Reshaping a nanobody against a META domain protein

The target is a META domain-containing protein from Rhodanobacteraceae, possibly one domain of a longer chain. The site spans several strands and their neighboring loops, mixing polar and charged side chains with prolines and isoleucines.

Target sequence: MTETWQRVDGEWRLRLVHTDRIRRNPPAIALNPQDIDPWVGTYGNGDATYRIERHGLKISGQRSGKQPEILEAEARDVLFQPDNLYVRKVLQRDAGGKVTGFMDRDENSDRLWTRVDR

Starting binder, a 116-residue nanobody: QLQLVESGGGLVQAGGSLRLSCTASGSTKSMGWFRQGPGKEREFVAYIRIDWDATYYADSVKGRFTISRDNAKNTLYLQMNSLKSEDTAVYYCAAKRSNYDPNNVWGKGTRVTVSS

Backbone model:
Amino acid sequence: MTETWQRVDGEWRLRLVHTDRIRRNPPAIALNPQDIDPWVGTYGNGDATYRIERHGLKISGQRSGKQPEILEAEARDVLFQPDNLYVRKVLQRDAGGKVTGFMDRDENSDRLWTRVDR
Amino acid sequence: QLQLVESGGGLVQAGGSLRLSCTASGSTKSMGWFRQGPGKEREFVAYIRIDWDATYYADSVKGRFTISRDNAKNTLYLQMNSLKSEDTAVYYCAAKRSNYDPNNVWGKGTRVTVSS
Repeated sequence: MTETWQRVDGEWRLRLVHTDRIRRNPPAIALNPQDIDPWVGTYGNGDATYRIERHGLKISGQRSGKQPEILEAEARDVLFQPDNLYVRKVLQRDAGGKVTGFMDRDENSDRLWTRVDR
Repeated sequence: QLQLVESGGGLVQAGGSLRLSCTASGSTKSMGWFRQGPGKEREFVAYIRIDWDATYYADSVKGRFTISRDNAKNTLYLQMNSLKSEDTAVYYCAAKRSNYDPNNVWGKGTRVTVSS
């Protein structure tokens, strides 16, 4: 583990630089609409919903009651949030390849979001 | 430093209308409105992603509130119609300079009180 101090806004801040940063996202890959559109829709977990939309080649996600967020692709079936690098969305497919949901992963938990609009 | 200045809050009777404004001191990629009612957590109201020309609304305000922006004035608006007592809150402007910033810049808020 390596600790690095960096000046931000005139203040010194501890910057943690070590192996737990290995969860950094690789550079985002470009997806075409054909690869994005299987994600698009509404998903549920209990009383909460999550809506994924495509805007051209851009992807947005929005949990009910929350500000929308940008999603980018690590792989065809794996999205991440550029402004929260600890979160991954892993697409769930049935045996026929039909999207059934996605698994929302963070440091402390996995959460299944089940497709509810089809 | 990005600064946000809200205005337009006040006291209004139920069924009435108000228009909130938020002027940004610099360029933004996205802006939005949040509110915090008495004894409640701050909640999302409306949002605009400027570079995508996309708008988003909380279900509780769809059809009643309209978010818009005057690009020339760097000013965000929230037109609030058919106001209800449950809309009573402090309304906060929020903005991001970059789509990759983890945190909003926040205004100080403007109070809206809806009386019956």

Numbering is sequential along each chain and follows no antibody scheme. All structures and binding effects here are computed, not measured.

In the starting model, binder W52 lies against target H55, K58, I59, S60 and I70, while binder Y56 hydrogen-bonds to target H55 and S60. Binder F34, F44, Y47 and N104 surround target Q67, and binder K96 forms a salt bridge with target D83. Each round makes substitutions in the baseline, the best design so far.

What does W52→Q + N99→Y do?

Prediction: The effect is strongly negative. The model no longer places the binder reliably. Losing the tryptophan's broad contact surface is a plausible cause, but binder position 99, beside target I70, changes too. The starting design remains the baseline.

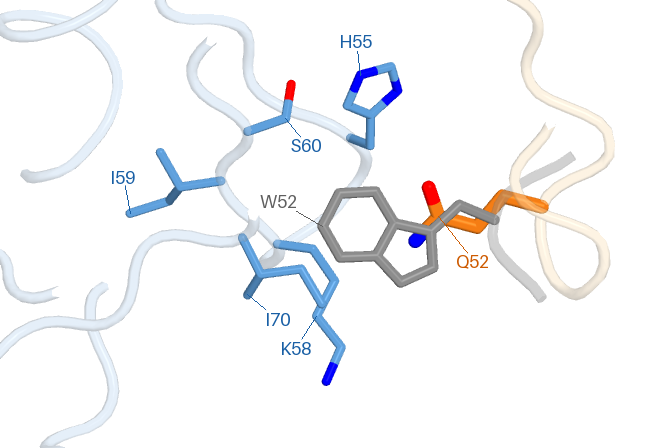
W52→Q overlaid on the earlier pose near target H55, K58 and I70, with the old side chain gray, the new one orange and target residues blue. The close-ups each come from a single predicted structure, whose polar contacts are dashed; the description keeps to bonds found in a majority of the models.

What happens with R49→W?

Prediction: The effect is positive. Arginine touches target I70 and hydrogen-bonds to the P68 backbone. Tryptophan gives up that bond but covers target S60, P68, E69 and I70, suggesting that this patch suits a nonpolar surface better than a charge. Binder Y100 also trades packing on target E72 for N25. This becomes the baseline.

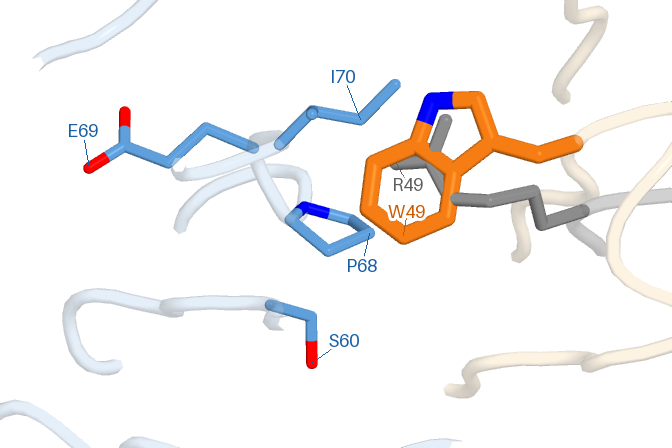
R49→W beside target S60, P68, E69 and I70.

How does N99→Y fare alone?

Prediction: It has a negative effect. Both residues touch target I70, but a backbone-to-backbone hydrogen bond with target D83 disappears. Binder W52 also loses target I59, and binder Y100 loses target N25, so the larger ring may unsettle its neighbors in this baseline.

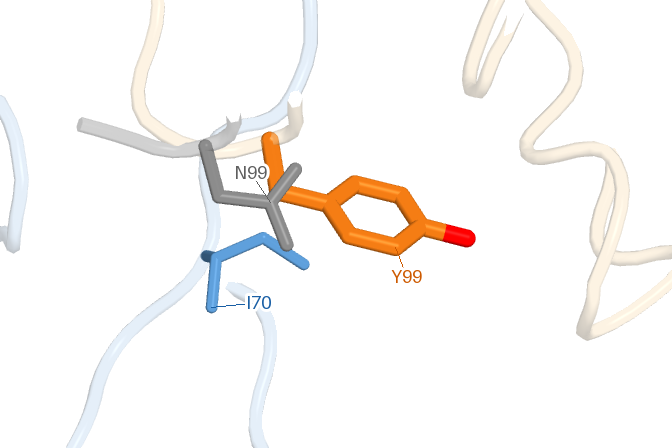
N99→Y beside target I70.

What about Y47→R + Y56→R + N99→H?

Prediction: Strongly negative, with no dependable model of the complex. The replaced tyrosines both rest on target P68, and binder Y56 supplies hydrogen bonds as well. Flexible, charged arginines may be poor stand-ins, though this round cannot separate the three substitutions.

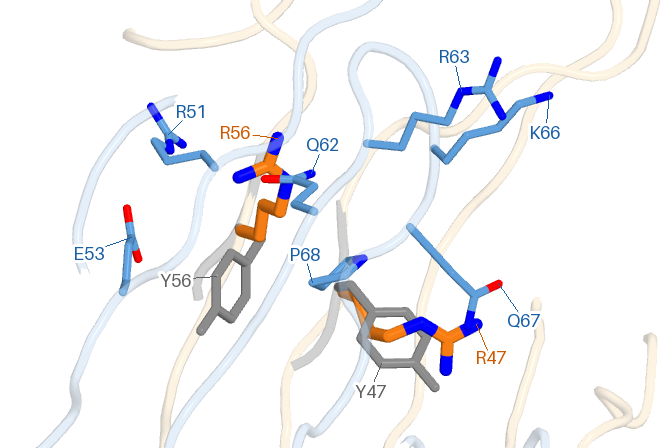
Y47→R and Y56→R overlaid on the earlier pose near target R51, E53, Q67 and P68.

Does A54→S + Y56→H change anything?

Prediction: The effect is neutral, and the baseline stays. Serine, like alanine, only grazes target H55. Histidine keeps a ring against target P68 but drops the hydrogen bonds to target H55 and S60, which suggests those bonds are dispensable here.

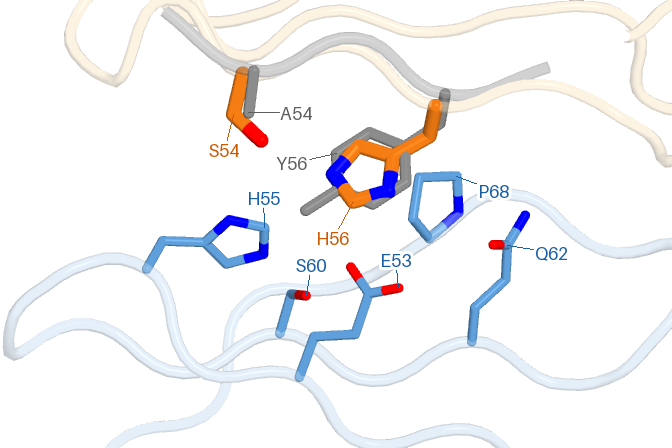
A54→S and Y56→H near target H55, S60 and P68.

Where does W49→V + W52→Q lead?

Prediction: To a negative effect. Valine reaches only target I70 and glutamine only target K58, although binder A54 gains contact with target H55. The reduced packing probably matters, but neither substitution can be blamed individually.

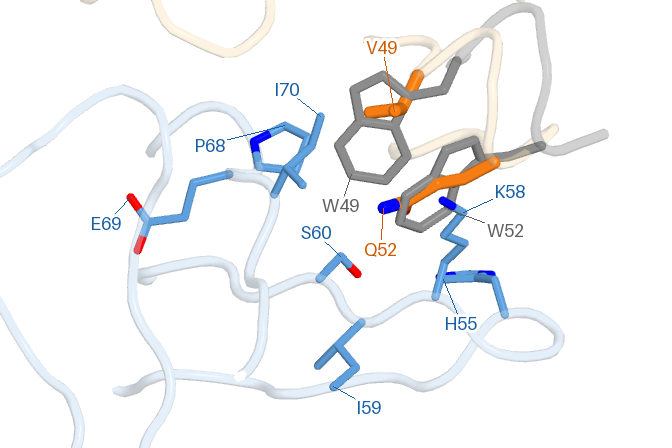
W49→V and W52→Q near target K58, S60, P68 and I70.

What follows from Y47→P + W49→Y + D101→E?

Prediction: A large negative effect. Proline keeps target P68 but loses Q67, as does binder N104 with its hydrogen bond. Tyrosine touches target I70 and bonds to the P68 backbone, while glutamate remains marginal to target D83. Proline often distorts strands, which is one possible explanation.

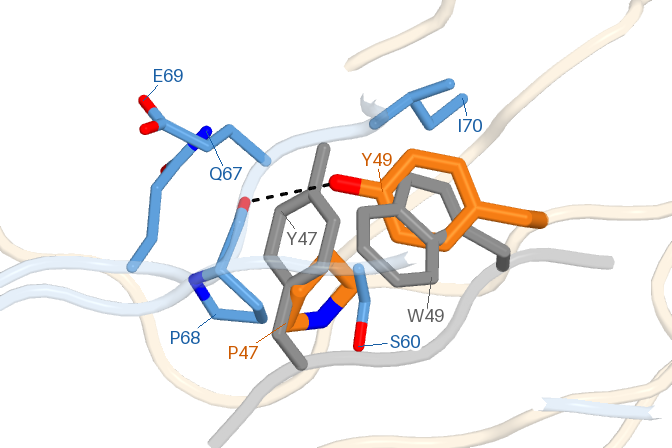
Y47→P and W49→Y near target Q67, P68 and I70.

How about A54→L + N99→G + D101→M?

Prediction: The net effect is negative. Glycine loses the packing on target I70 and the backbone bond to target D83. Yet leucine meets target H55, methionine's backbone bonds to target D83, binder K29 forms a salt bridge there, and binder Y100 exchanges target N25 for D83 and L85. Glycine's flexibility might offset these additions, but it is not tested alone.

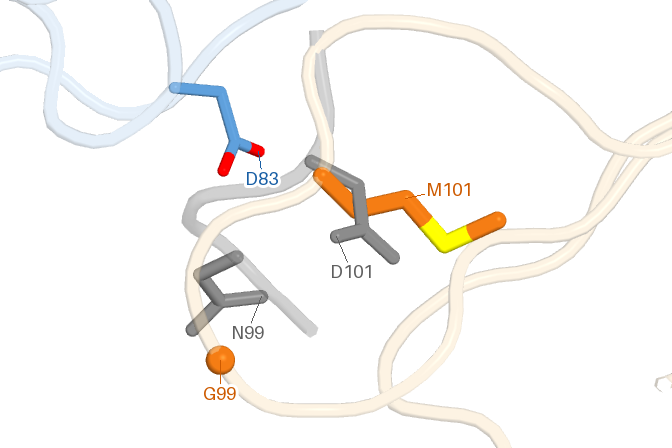
N99→G and D101→M near target D83, with the old binder overlaid on the new pose.

What does D101→S do?

Prediction: Essentially nothing changes, and the baseline stays. Both side chains only brush target D83, so removing this negative charge appears to matter little.

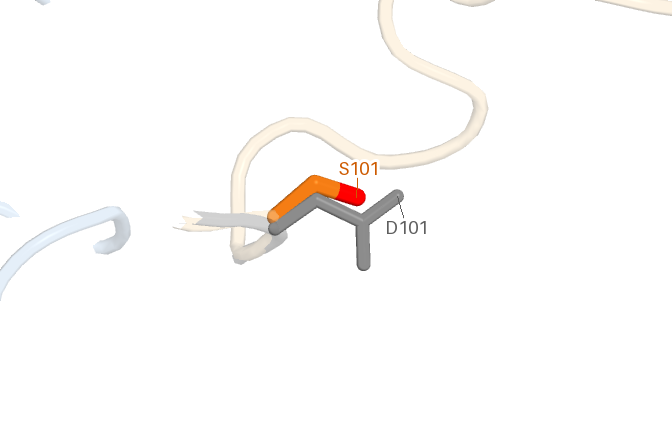
D101→S, with no target residue close enough to draw.

And Y100→M?

Prediction: This too is neutral and is not kept. Methionine retains contact with target P82 and loses target N25. A flexible nonpolar chain seems to serve about as well as a ring against that proline.

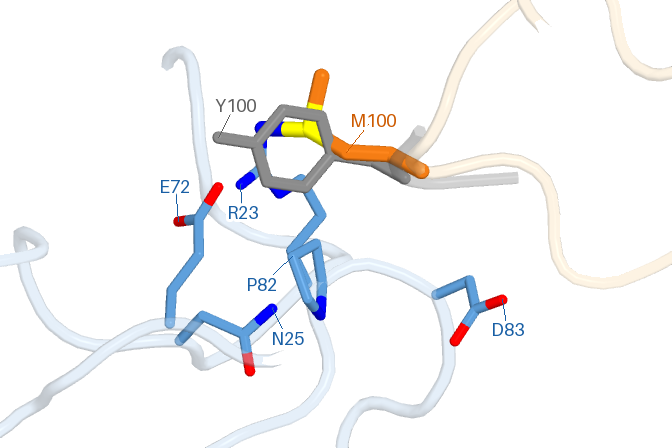
Y100→M near target N25, E72 and P82.

What comes of W49→L + N99→Y + D101→S?

Prediction: Together they have a positive effect. Leucine keeps only target I70, tyrosine touches it too but lacks the backbone bond to target D83, and serine stays peripheral. Binder Y56 gains target Q62, while binder Y100 loses target N25. These contacts do not readily explain the gain. Since N99→Y alone is negative and D101→S neutral, leucine or the combination may be responsible. All three enter the baseline.

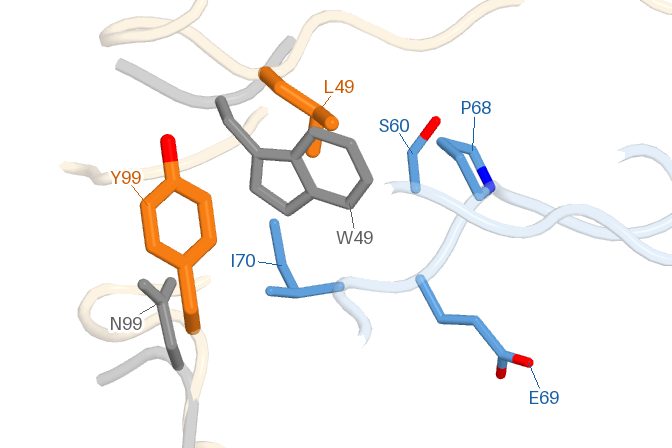
W49→L and N99→Y near target S60, P68, E69 and I70.

How does A54→Y play out?

Prediction: The effect is strongly negative. Tyrosine presses against target H55, which alanine hardly reaches, and binder Y56 loses target Q62. A bulky ring may crowd this edge of the interface.

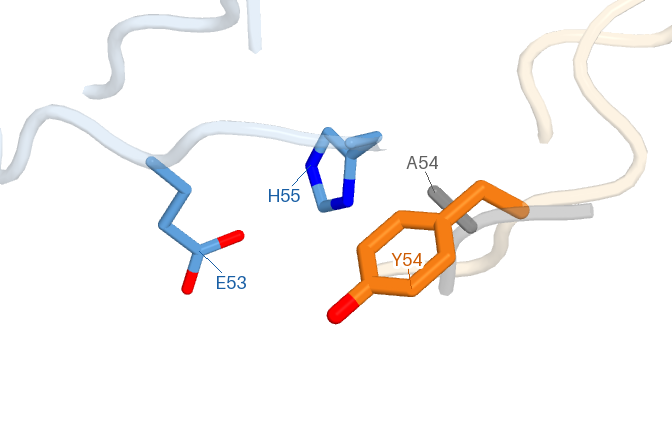
A54→Y beside target E53 and H55.

What happens with L49→Y + N104→F?

Prediction: The pair comes out strongly negative. Tyrosine keeps target I70, adds P68 and bonds to the P68 and E69 backbone. Phenylalanine touches target Q67 but cannot replace asparagine's hydrogen bond. Binder Y47 also loses target Q67, and binder F44 loses target G65, so a looser hold on this loop may outweigh the new bonds.

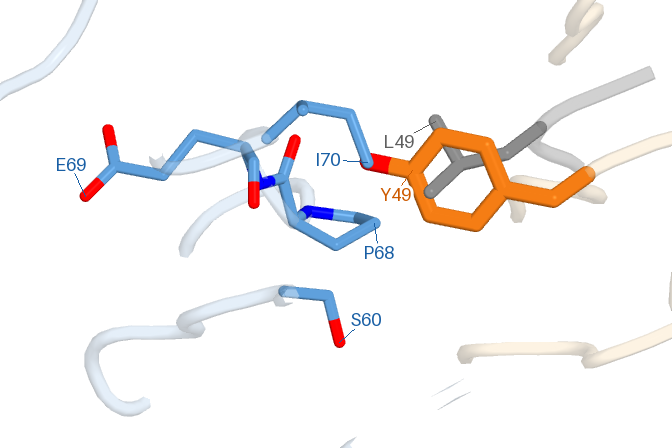
L49→Y beside target P68, E69 and I70.

What about K29→Y + L49→R + Y99→N?

Prediction: The effect is large and negative, and the binder's placement becomes uncertain. In the baseline, binder K29 has no stable partner, while L49 and Y99 both touch target I70. Returning a charge to that nonpolar patch may hurt, though the other substitutions could contribute.

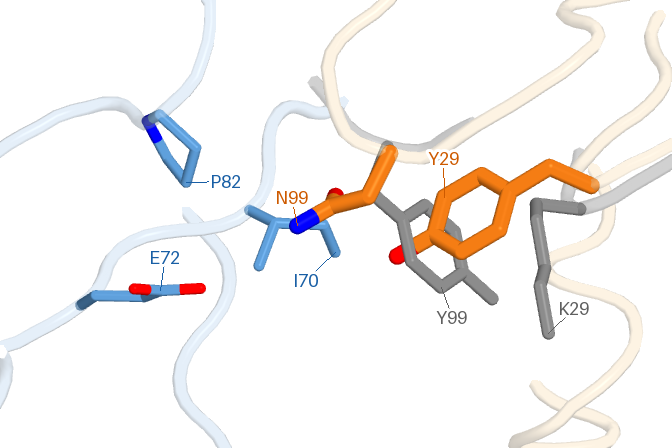
K29→Y and Y99→N with target I70, E72 and P82.

How does Y56→R fare alone?

Prediction: Strongly negative. Arginine keeps contact with target Q62 and P68 and forms a salt bridge with target E53, but loses the bonds to target H55 and S60 and approaches the positive target R51. New backbone-mediated bonds from binder D51 and W52 to target K58 and I59 do not compensate. Because histidine loses the same bonds without an evident cost, charge repulsion or the missing ring is the likelier cause.

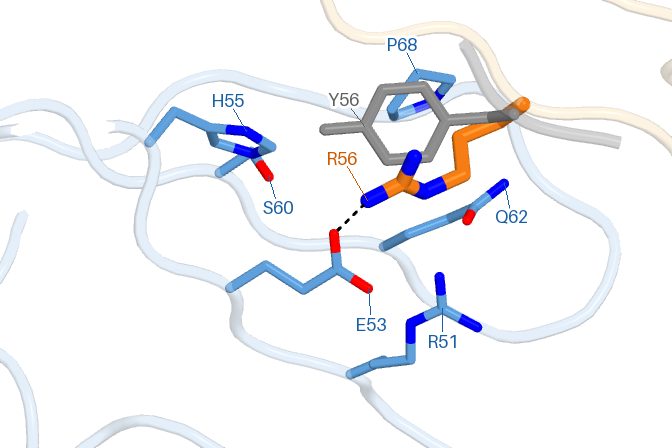
Y56→R near target R51, E53, H55 and S60.

What does Y47→F + Y100→F do?

Prediction: Its effect is negative. Both rings keep their packing, and binder F100 adds target N25. Removing the hydroxyls, however, breaks the bonds from binder position 47 to target Q67 and from position 100 to target E72. Those losses may contribute, but their shares are unresolved.

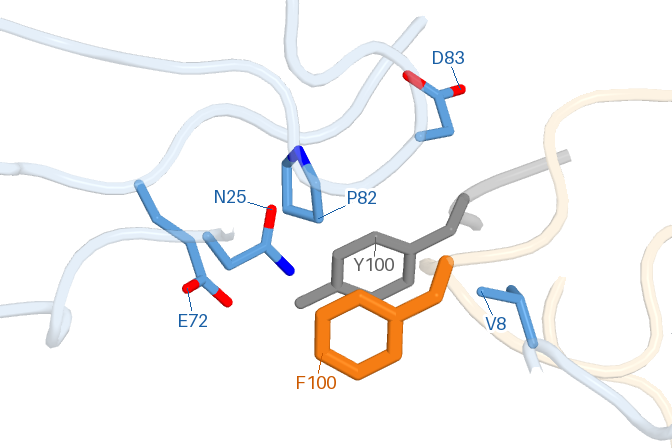
Y100→F near target N25, E72 and P82.

Where does L49→F + Y99→N lead?

Prediction: To a positive effect, and a new baseline. Phenylalanine extends leucine's contact with target I70 to P68 and E69. Asparagine still touches target I70, and binder A54 settles against target H55. A flat nonpolar ring plausibly suits this patch, although restoring asparagine may help too.

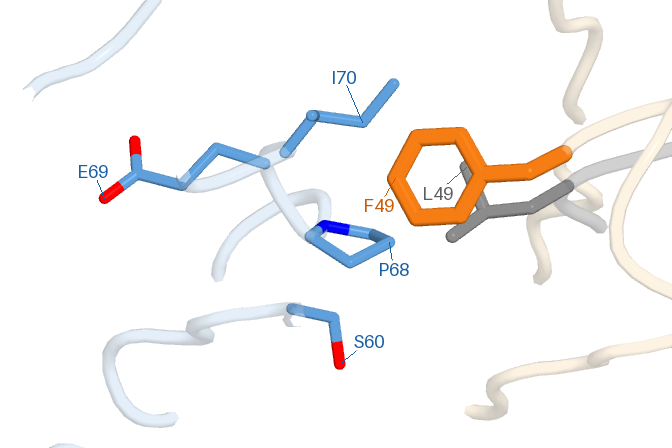
L49→F beside target P68, E69 and I70.

What follows from Y56→S + N104→R?

Prediction: A strongly negative effect. Serine still touches target P68 but bonds to target Q62 instead of H55 and S60. Arginine preserves a bond to target Q67, yet binder Y47 loses its own, and binder F44 loses target G65. Either the missing ring or the longer, charged side chain could be responsible.

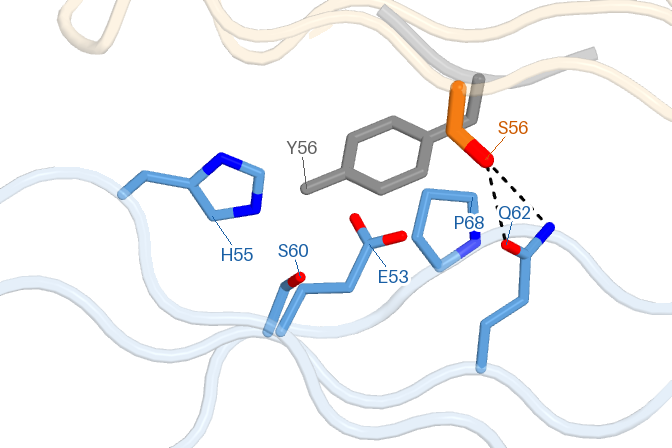
Y56→S near target H55, S60, Q62 and P68.

How about Y47→A?

Prediction: The effect is neutral, so the baseline stays. Alanine keeps target P68 but loses both packing and hydrogen bonding with target Q67, and binder F44 loses target G65. Those losses alone therefore seem unlikely to explain the earlier negative rounds.

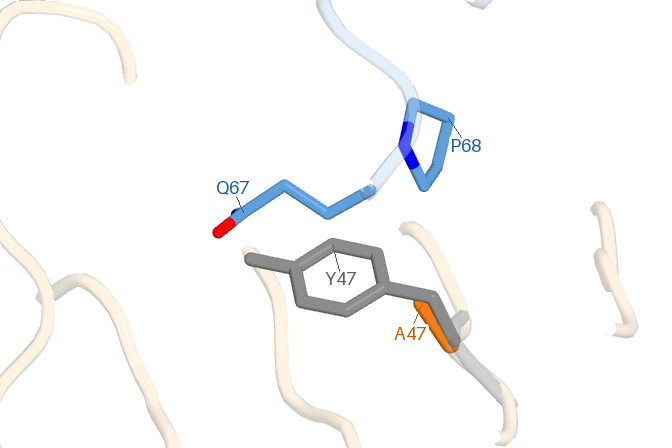
Y47→A beside target Q67 and P68.

The best design overall comes from the L49→F + Y99→N round and differs from the start by R49→F + D101→S. Its predicted binding is far better than the starting design's, and its interface is modelled with confidence.

Final sequence: QLQLVESGGGLVQAGGSLRLSCTASGSTKSMGWFRQGPGKEREFVAYIFIDWDATYYADSVKGRFTISRDNAKNTLYLQMNSLKSEDTAVYYCAAKRSNYSPNNVWGKGTRVTVSS

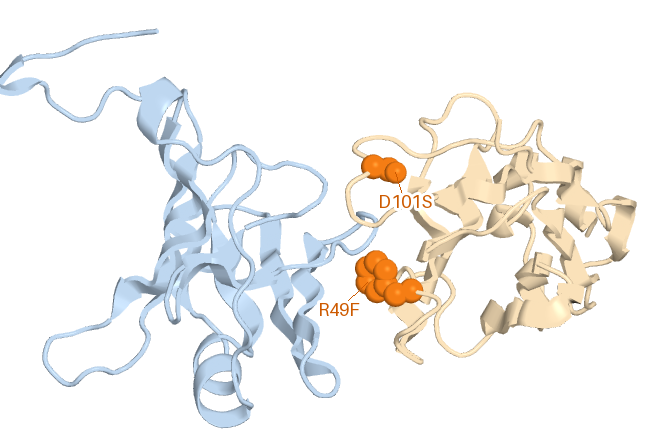
The final complex, with the target pale blue, the binder pale orange and side chains that differ from the start as orange spheres.

So what does this target want? The predictions favor nonpolar packing from binder position 49 onto target P68 and I70. Tryptophan beats arginine directly, and leucine and phenylalanine each appear in further improvements, while tyrosine and valine appear only in negative combinations. They also favor keeping binder W52 spread across the neighboring strands, though it is never replaced alone, and a ring at binder position 56, either tyrosine or histidine.

Around that core, the favored design keeps a small residue at binder position 54, asparagine at 99, N104 bonded to target Q67 and K96 paired with target D83. Binder F34 and F44 also hold the target Q67 loop, but like K96 they are untested. There is room for alanine at binder position 47, methionine at 100 and serine at 101.

The predictions argue against arginine at binder positions 49 and 56, tyrosine at 54 and, less directly, proline at 47 or bulky residues at 104. Here, an extra hydrogen bond or salt bridge is no guarantee of better predicted binding.